# Single swaps in a minibinder against MsrA

The target is peptide methionine sulfoxide reductase MsrA.

Target sequence: MEKATFAAGCFWGVEEAFYDEPGVIATRVGYTGGTLENPTYQQVCSGTTGHAEAVEVTFEPARISYEQLLKIFWQSHDPTQLDRQGPDVGSQYRSAIFYHTDEQRVLAEASREALDLSGRYQRSVVTEVAPAATFWQAEEYHQKYHKKNGGGCGF

Starting binder sequence: SDPNSPGGRERARERERESKRRLLEFLEILNEAAVKVTALPNVDLDRLTRVLGRSLDIFERAAKILPGNERFDRLFEHFKRVRERFLERVRRQ

Folding the sequences together gives this model.
Amino acid sequence: MEKATFAAGCFWGVEEAFYDEPGVIATRVGYTGGTLENPTYQQVCSGTTGHAEAVEVTFEPARISYEQLLKIFWQSHDPTQLDRQGPDVGSQYRSAIFYHTDEQRVLAEASREALDLSGRYQRSVVTEVAPAATFWQAEEYHQKYHKKNGGGCGF
Amino acid sequence: SDPNSPGGRERARERERESKRRLLEFLEILNEAAVKVTALPNVDLDRLTRVLGRSLDIFERAAKILPGNERFDRLFEHFKRVRERFLERVRRQ
């Protein structure tokens, strides 16, 4: 088992991108990258804690690679938006990858630079790549929110 | 299955080999992107200098993960030549 941690705006949608992928064993949403210990959702929403809304993905590398998780991550959002994602404004909604190993760091940085060089976007990719820190699990009602509330399908 | 059994250790080595293969494929994509953009005539020279510098740092970190890997060594040498050719272009402007 290995862990990967991603931030790409509101963590409800980010978790939904991962939790049914073959080889993903578990997901949880929470707060990381900042300094406040035991943060609540309301405290993080102030935008002053330095935390990002993030998803921690537990995966089996034999069934899904970190590179495949990166592909899902890059496809899930606009990585050129500094301290926001669409209508959600604030550093808690920033694009970020929190790496757990040196191999994850190299892969994350290489994928970011390749995307930036690809010409896909007219602005630079601004995704933060930083070491994983304490992951503060969010309140239970946030976990798998879209799955519990009709799951994004809508039909 | 038991990761400490002979079969489990072999599966672990296979996964490590596959992980390193995928890392090399990603570095190759990065190198190919660098080749394409440095060949364009009207590029932002200062921006590409910075991006190629960050890419060099990535290859240097990867060297610590892939010691003695002949494919990596060739890829890294190729990237360095691409970057040096671009820097020569910058010096001529």

Every structure described here, and every gain, loss or absence of change in binding, is computed rather than measured.

## 1. Arginine 61 to phenylalanine

The predicted effect of arginine 61 to phenylalanine on affinity is strongly beneficial. On the binder's second helix, Arg61 forms a salt bridge with target Glu109 but lies against the like-charged Arg105. Phe61 gives up the bridge and rests on target Asp102, Arg105 and Val106, whose hydrocarbon portions probably suit a flat, uncharged ring. This variant becomes the parent, the design on which further swaps are made.

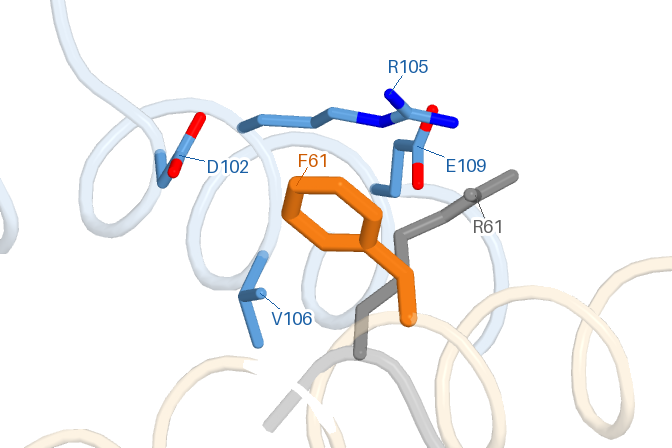
Arginine 61 (gray) to phenylalanine (orange), with target Asp102, Arg105, Val106 and Glu109 in blue. Dashes in these pictures mark polar contacts in a single prediction; the text goes by what most predictions agree on, which may be fewer bonds.

## 2. Leucine 75 to valine

Relative to the parent, leucine 75 to valine does essentially nothing to predicted binding. Neither side chain keeps contact with the target from this position on the binder's third helix. The parent retains leucine.

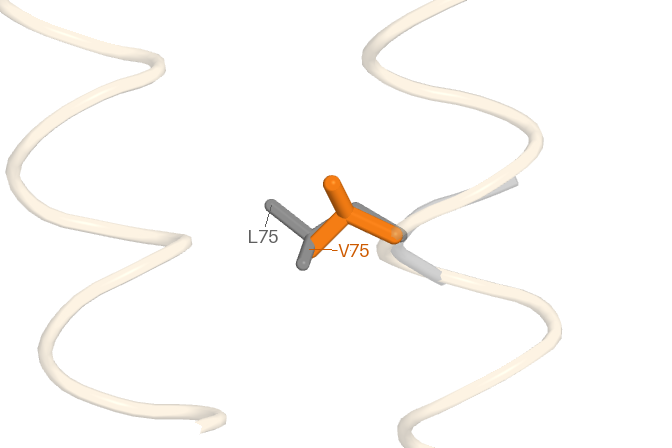
Leucine 75 to valine, with no target residue near enough to draw.

## 3. Arginine 54 to histidine

Once arginine 54 is swapped to histidine, predicted binding becomes much weaker. From the second helix, Arg54 forms salt bridges with target Glu113 and Asp116, despite the nearby Arg112. The variant cannot be placed reliably on the target, so its contacts are unknown. Histidine, shorter and mostly neutral, presumably cannot replace those bridges. Arginine stays.

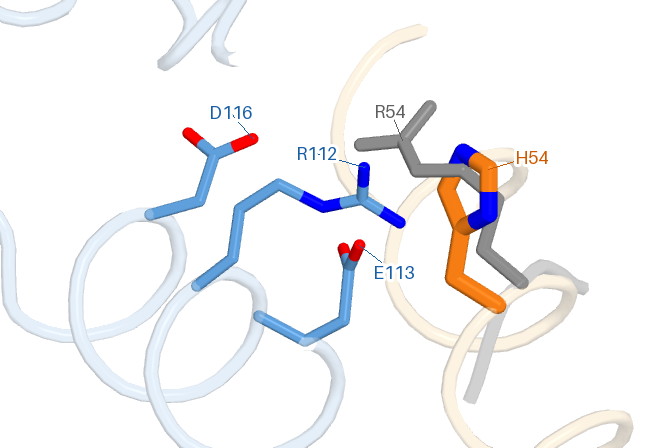
Arginine 54 to histidine, overlaid on the parent's pose, with target Arg112, Glu113 and Asp116.

## 4. Phenylalanine 26 to tryptophan

The computed effect of phenylalanine 26 to tryptophan on affinity is detrimental. Phe26, on the first helix, touches target Glu67, Leu107 and Ser111. Tryptophan adds Ala110 and Ala114, but binder Arg47 loses its hydrogen bond to the backbone of target Arg123. The larger ring may disturb how the binder sits, and the swap is dropped.

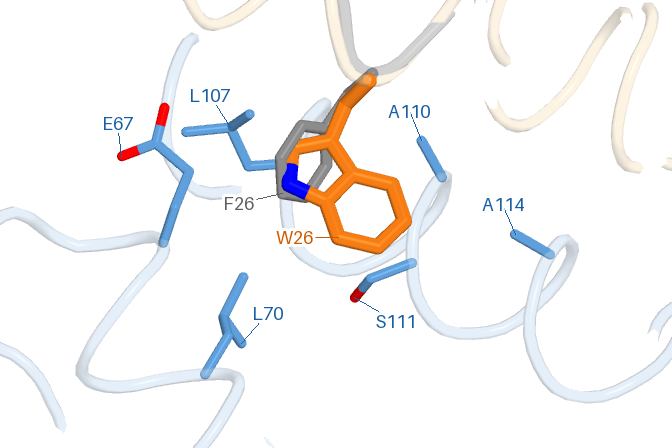
Phenylalanine 26 to tryptophan, with target Glu67, Leu70, Leu107, Ala110, Ser111 and Ala114.

## 5. Valine 51 to isoleucine

The valine 51 to isoleucine variant leaves modelled binding about the same. Val51, on the second helix, meets target Glu113, Asp116 and Leu117. Isoleucine keeps only the latter two, and binder Arg47 loses its bond to target Arg123. The extra carbon offers no evident benefit, and valine stays.

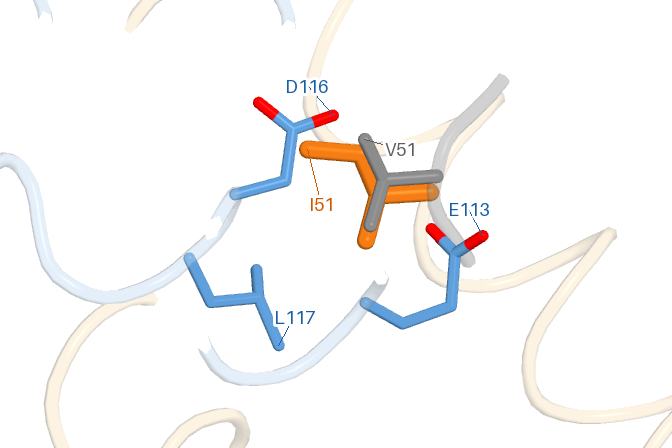
Valine 51 to isoleucine, with target Glu113, Asp116 and Leu117.

## 6. Leucine 23 to isoleucine

Once leucine 23 is swapped to isoleucine, the design is predicted to bind more tightly. This first-helix position keeps target Glu103 and Val106 but releases Leu107. Target Glu103 gains a hydrogen bond from binder Ser19 and a salt bridge from binder Arg22, which leaves target Glu67. Branching nearer the backbone may let the helix settle toward Glu103, outweighing some lost packing at binder Ile58 and Ala62. This variant becomes the parent.

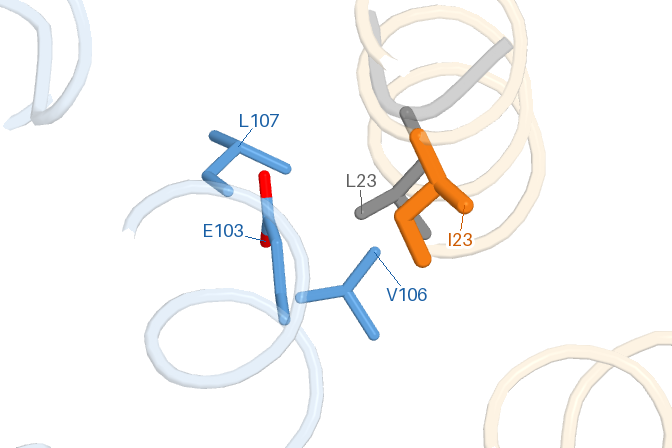
Leucine 23 to isoleucine, with target Glu103, Val106 and Leu107.

## 7. Isoleucine 58 to valine

No effect on affinity is expected from isoleucine 58 to valine. Both side chains reach target Glu109 from the second helix, and valine also meets Ala110. Binder Arg22 regains target Glu67 while binder Ile23 loses target Val106, so gains and losses may cancel. The parent is unchanged.

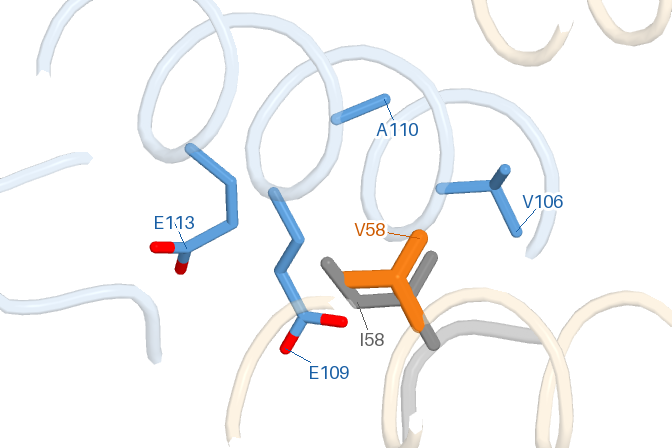
Isoleucine 58 to valine, with target Val106, Glu109, Ala110 and Glu113.

## 8. Arginine 47 to tyrosine

Relative to the parent, arginine 47 to tyrosine reduces predicted binding. Arg47, on the second helix, forms a salt bridge with target Asp116 and hydrogen bonds to the backbone of Asp116, Gln122 and Arg123. Tyrosine hydrogen-bonds to Asp116 and lies against it and Ser124, but one neutral hydroxyl seems a poor substitute for arginine's charged array of donors. Arginine is retained.

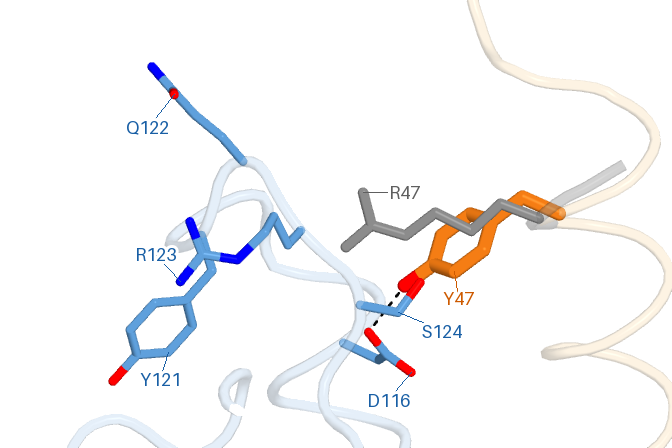
Arginine 47 to tyrosine, with target Asp116, Tyr121, Gln122, Arg123 and Ser124.

## 9. Phenylalanine 61 to arginine

Once phenylalanine 61 reverts to arginine, modelled binding becomes far weaker. The salt bridge with target Glu109 returns, but so does the charge beside Arg105, and the ring's contacts with Asp102 and Val106 disappear. Binder Ser19 and Arg22 also lose their bonds to target Glu103. The restored bridge apparently cannot repay these costs, and phenylalanine stays.

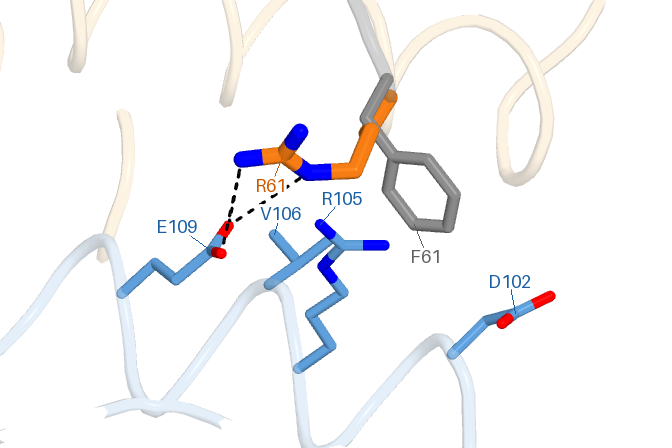
Phenylalanine 61 to arginine, with target Asp102, Arg105, Val106 and Glu109.

## 10. Phenylalanine 61 to asparagine

The predicted effect of phenylalanine 61 to asparagine on affinity is strongly detrimental. Where the ring covers target Asp102, Arg105 and Val106, the small amide only grazes Arg105, Val106 and Glu109. Since asparagine is also uncharged, phenylalanine's advantage probably depends on nonpolar packing and not merely on avoiding repulsion. The parent stands.

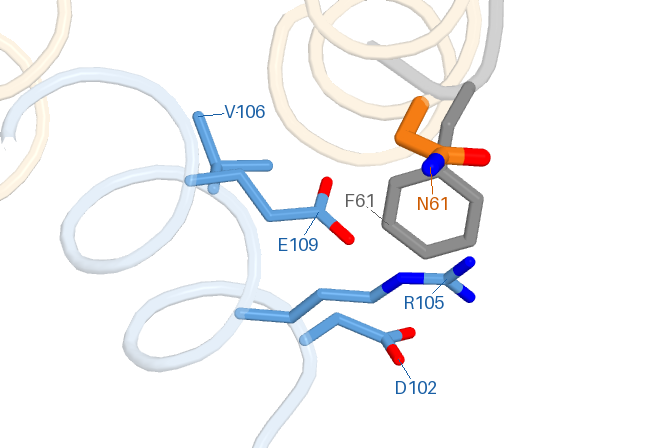
Phenylalanine 61 to asparagine, with target Asp102, Arg105, Val106 and Glu109.

## 11. Valine 51 to threonine

The valine 51 to threonine variant does essentially nothing to computed binding. Similar in shape to valine, threonine still touches target Glu113 and Leu117 and now hydrogen-bonds to Asp116. That bond may only repay the cost of removing water from the hydroxyl. The swap is not kept.

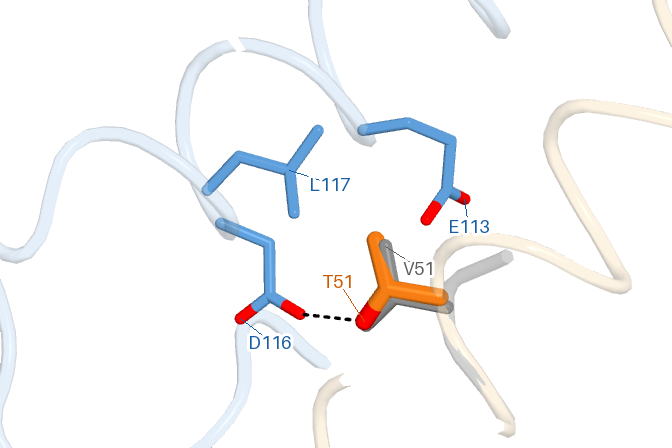
Valine 51 to threonine, with target Glu113, Asp116 and Leu117.

## 12. Phenylalanine 26 to alanine

Once phenylalanine 26 is swapped to alanine, predicted binding becomes tighter. The ring contacts target Glu67, Leu107, Ala110 and Ser111, whereas alanine merely brushes Leu107 and Ala110. Target Glu67, however, regains its salt bridge with binder Arg22 and is no longer close to the like-charged binder Glu25. Together with the tryptophan result, this suggests that bulk here hinders the fit of neighboring residues. This variant becomes the parent.

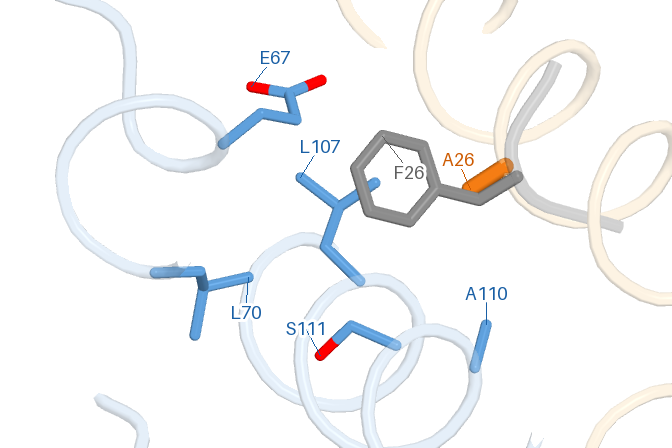
Phenylalanine 26 to alanine, with target Glu67, Leu70, Leu107, Ala110 and Ser111.

## 13. Valine 51 to isoleucine

In this parent, no effect on affinity is expected from valine 51 to isoleucine. As before, the larger side chain keeps target Asp116 and Leu117 and loses Glu113. Valine remains.

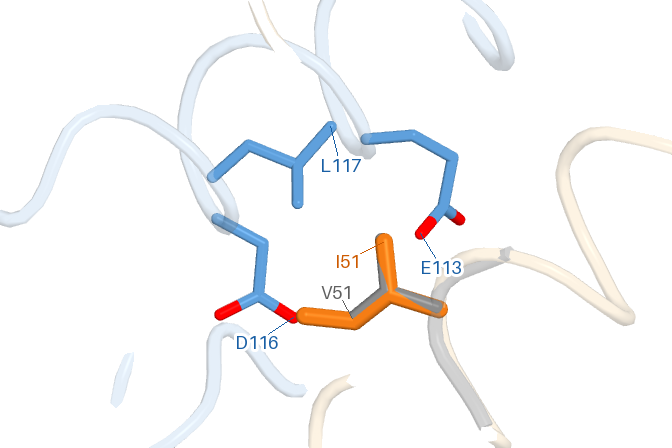
Valine 51 to isoleucine, with target Glu113, Asp116 and Leu117.

## 14. Alanine 34 to valine

Relative to the parent, alanine 34 to valine leaves predicted binding essentially unchanged. Either residue only skims target Leu117 from the first helix, and binder Val51 loses contact with target Glu113. The added methyl groups seem to find nothing to fill, and alanine stays.

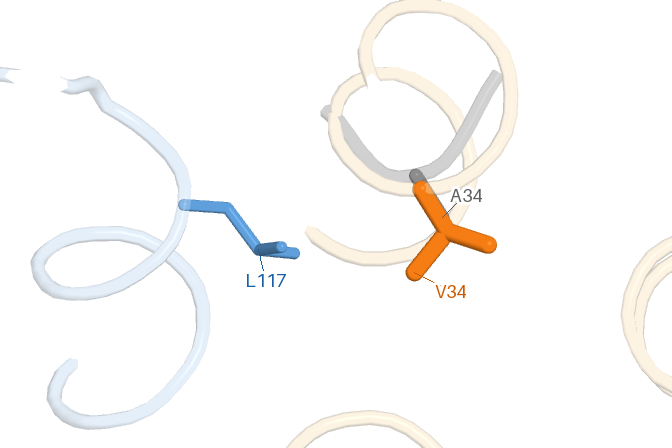
Alanine 34 to valine, with target Leu117.

## 15. Leucine 27 to asparagine

Once leucine 27 is swapped to asparagine, the design is expected to bind far more weakly. Leu27, on the first helix, makes a hydrophobic contact with target Val106. The variant has no dependable modelled placement, so its contacts cannot be read. A polar amide is plausibly costly to bury here and might also unsettle the helix. Leucine is retained.

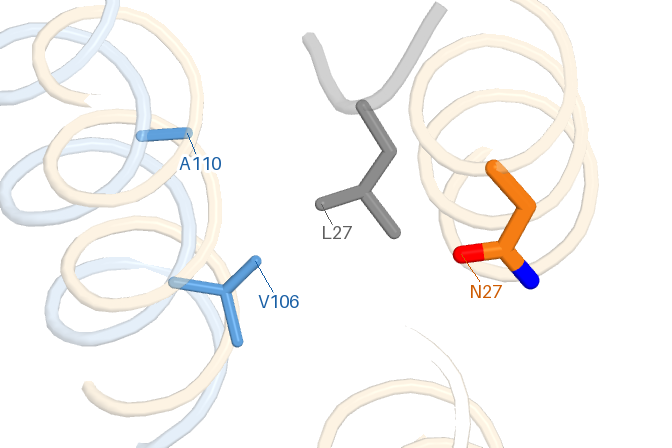
Leucine 27 to asparagine, overlaid on the parent's pose, with target Val106 and Ala110.

## 16. Isoleucine 58 to valine

The computed effect of isoleucine 58 to valine on this parent's affinity is negligible. Valine again keeps target Glu109 and adds Ala110, while binder Ala62 reaches target Val106. Either branched side chain appears adequate, and isoleucine stays.

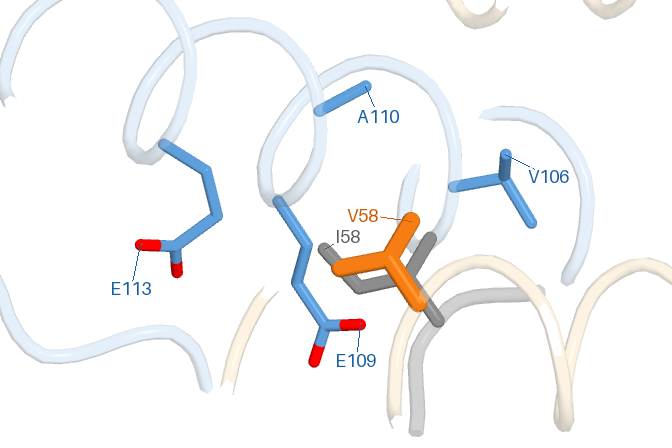
Isoleucine 58 to valine, with target Val106, Glu109, Ala110 and Glu113.

## 17. Arginine 22 to histidine

The arginine 22 to histidine variant makes essentially no difference to predicted binding. Arg22, on the first helix, forms salt bridges with target Glu67 and Glu103. Histidine instead leans on Glu67 and Leu107 and hydrogen-bonds to Glu103. New salt bridges from binder Arg15 to target Glu2 and Glu103 may help compensate. The parent is kept.

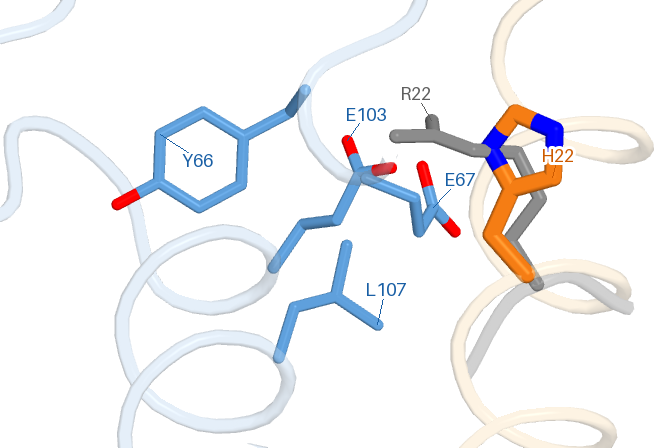
Arginine 22 to histidine, with target Tyr66, Glu67, Glu103 and Leu107.

## 18. Leucine 48 to methionine

Once leucine 48 is swapped to methionine, modelled binding is neither tighter nor weaker. Both side chains make only glancing contact with target Leu117 from the second helix, so methionine's flexibility probably has little to exploit. Leucine stays.

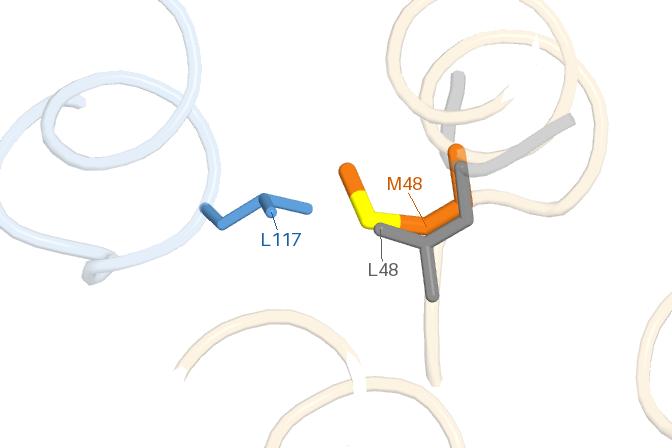
Leucine 48 to methionine, with target Leu117.

## The resulting design

The best design carries arginine 61 to phenylalanine, leucine 23 to isoleucine and phenylalanine 26 to alanine. It is predicted to bind far better than the start, and its interface is modelled with confidence.

Final binder sequence: SDPNSPGGRERARERERESKRRILEALEILNEAAVKVTALPNVDLDRLTRVLGRSLDIFEFAAKILPGNERFDRLFEHFKRVRERFLERVRRQ

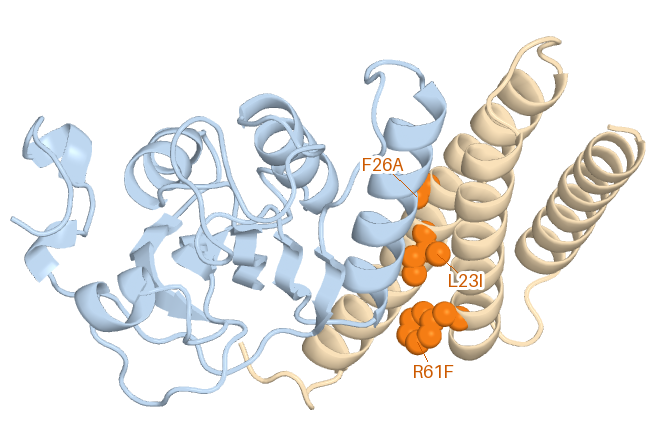
The final complex, with the target pale blue, the binder pale orange and the side chains that differ from the start as orange spheres.

## What the predictions favor

The predictions favor two binder helices laid along the target helix that spans Asp102 to Leu117. Target Val106 calls for nonpolar partners, supplied by binder Phe61 and Leu27. Farther along, binder Leu30 covers target Ala110, Glu113 and Ala114, and binder Ala33 and Val37 meet target Leu117, although no swap tests these three positions.

Arginine is favored at binder positions 47 and 54, where the pair engages target Glu113, Asp116 and the loop backbone at Gln122 and Arg123. On the first helix, isoleucine at 23 and a small side chain at 26 are preferred, apparently because they let binder Ser19 and Arg22 reach target glutamates. Binder positions 22, 34, 48, 51, 58 and 75 tolerate the swaps tried, without predicted gain.

The predictions disfavor arginine or asparagine at binder position 61, asparagine at 27, histidine at 54 and tyrosine at 47. They also disfavor large rings at 26, even though these touch more of the target.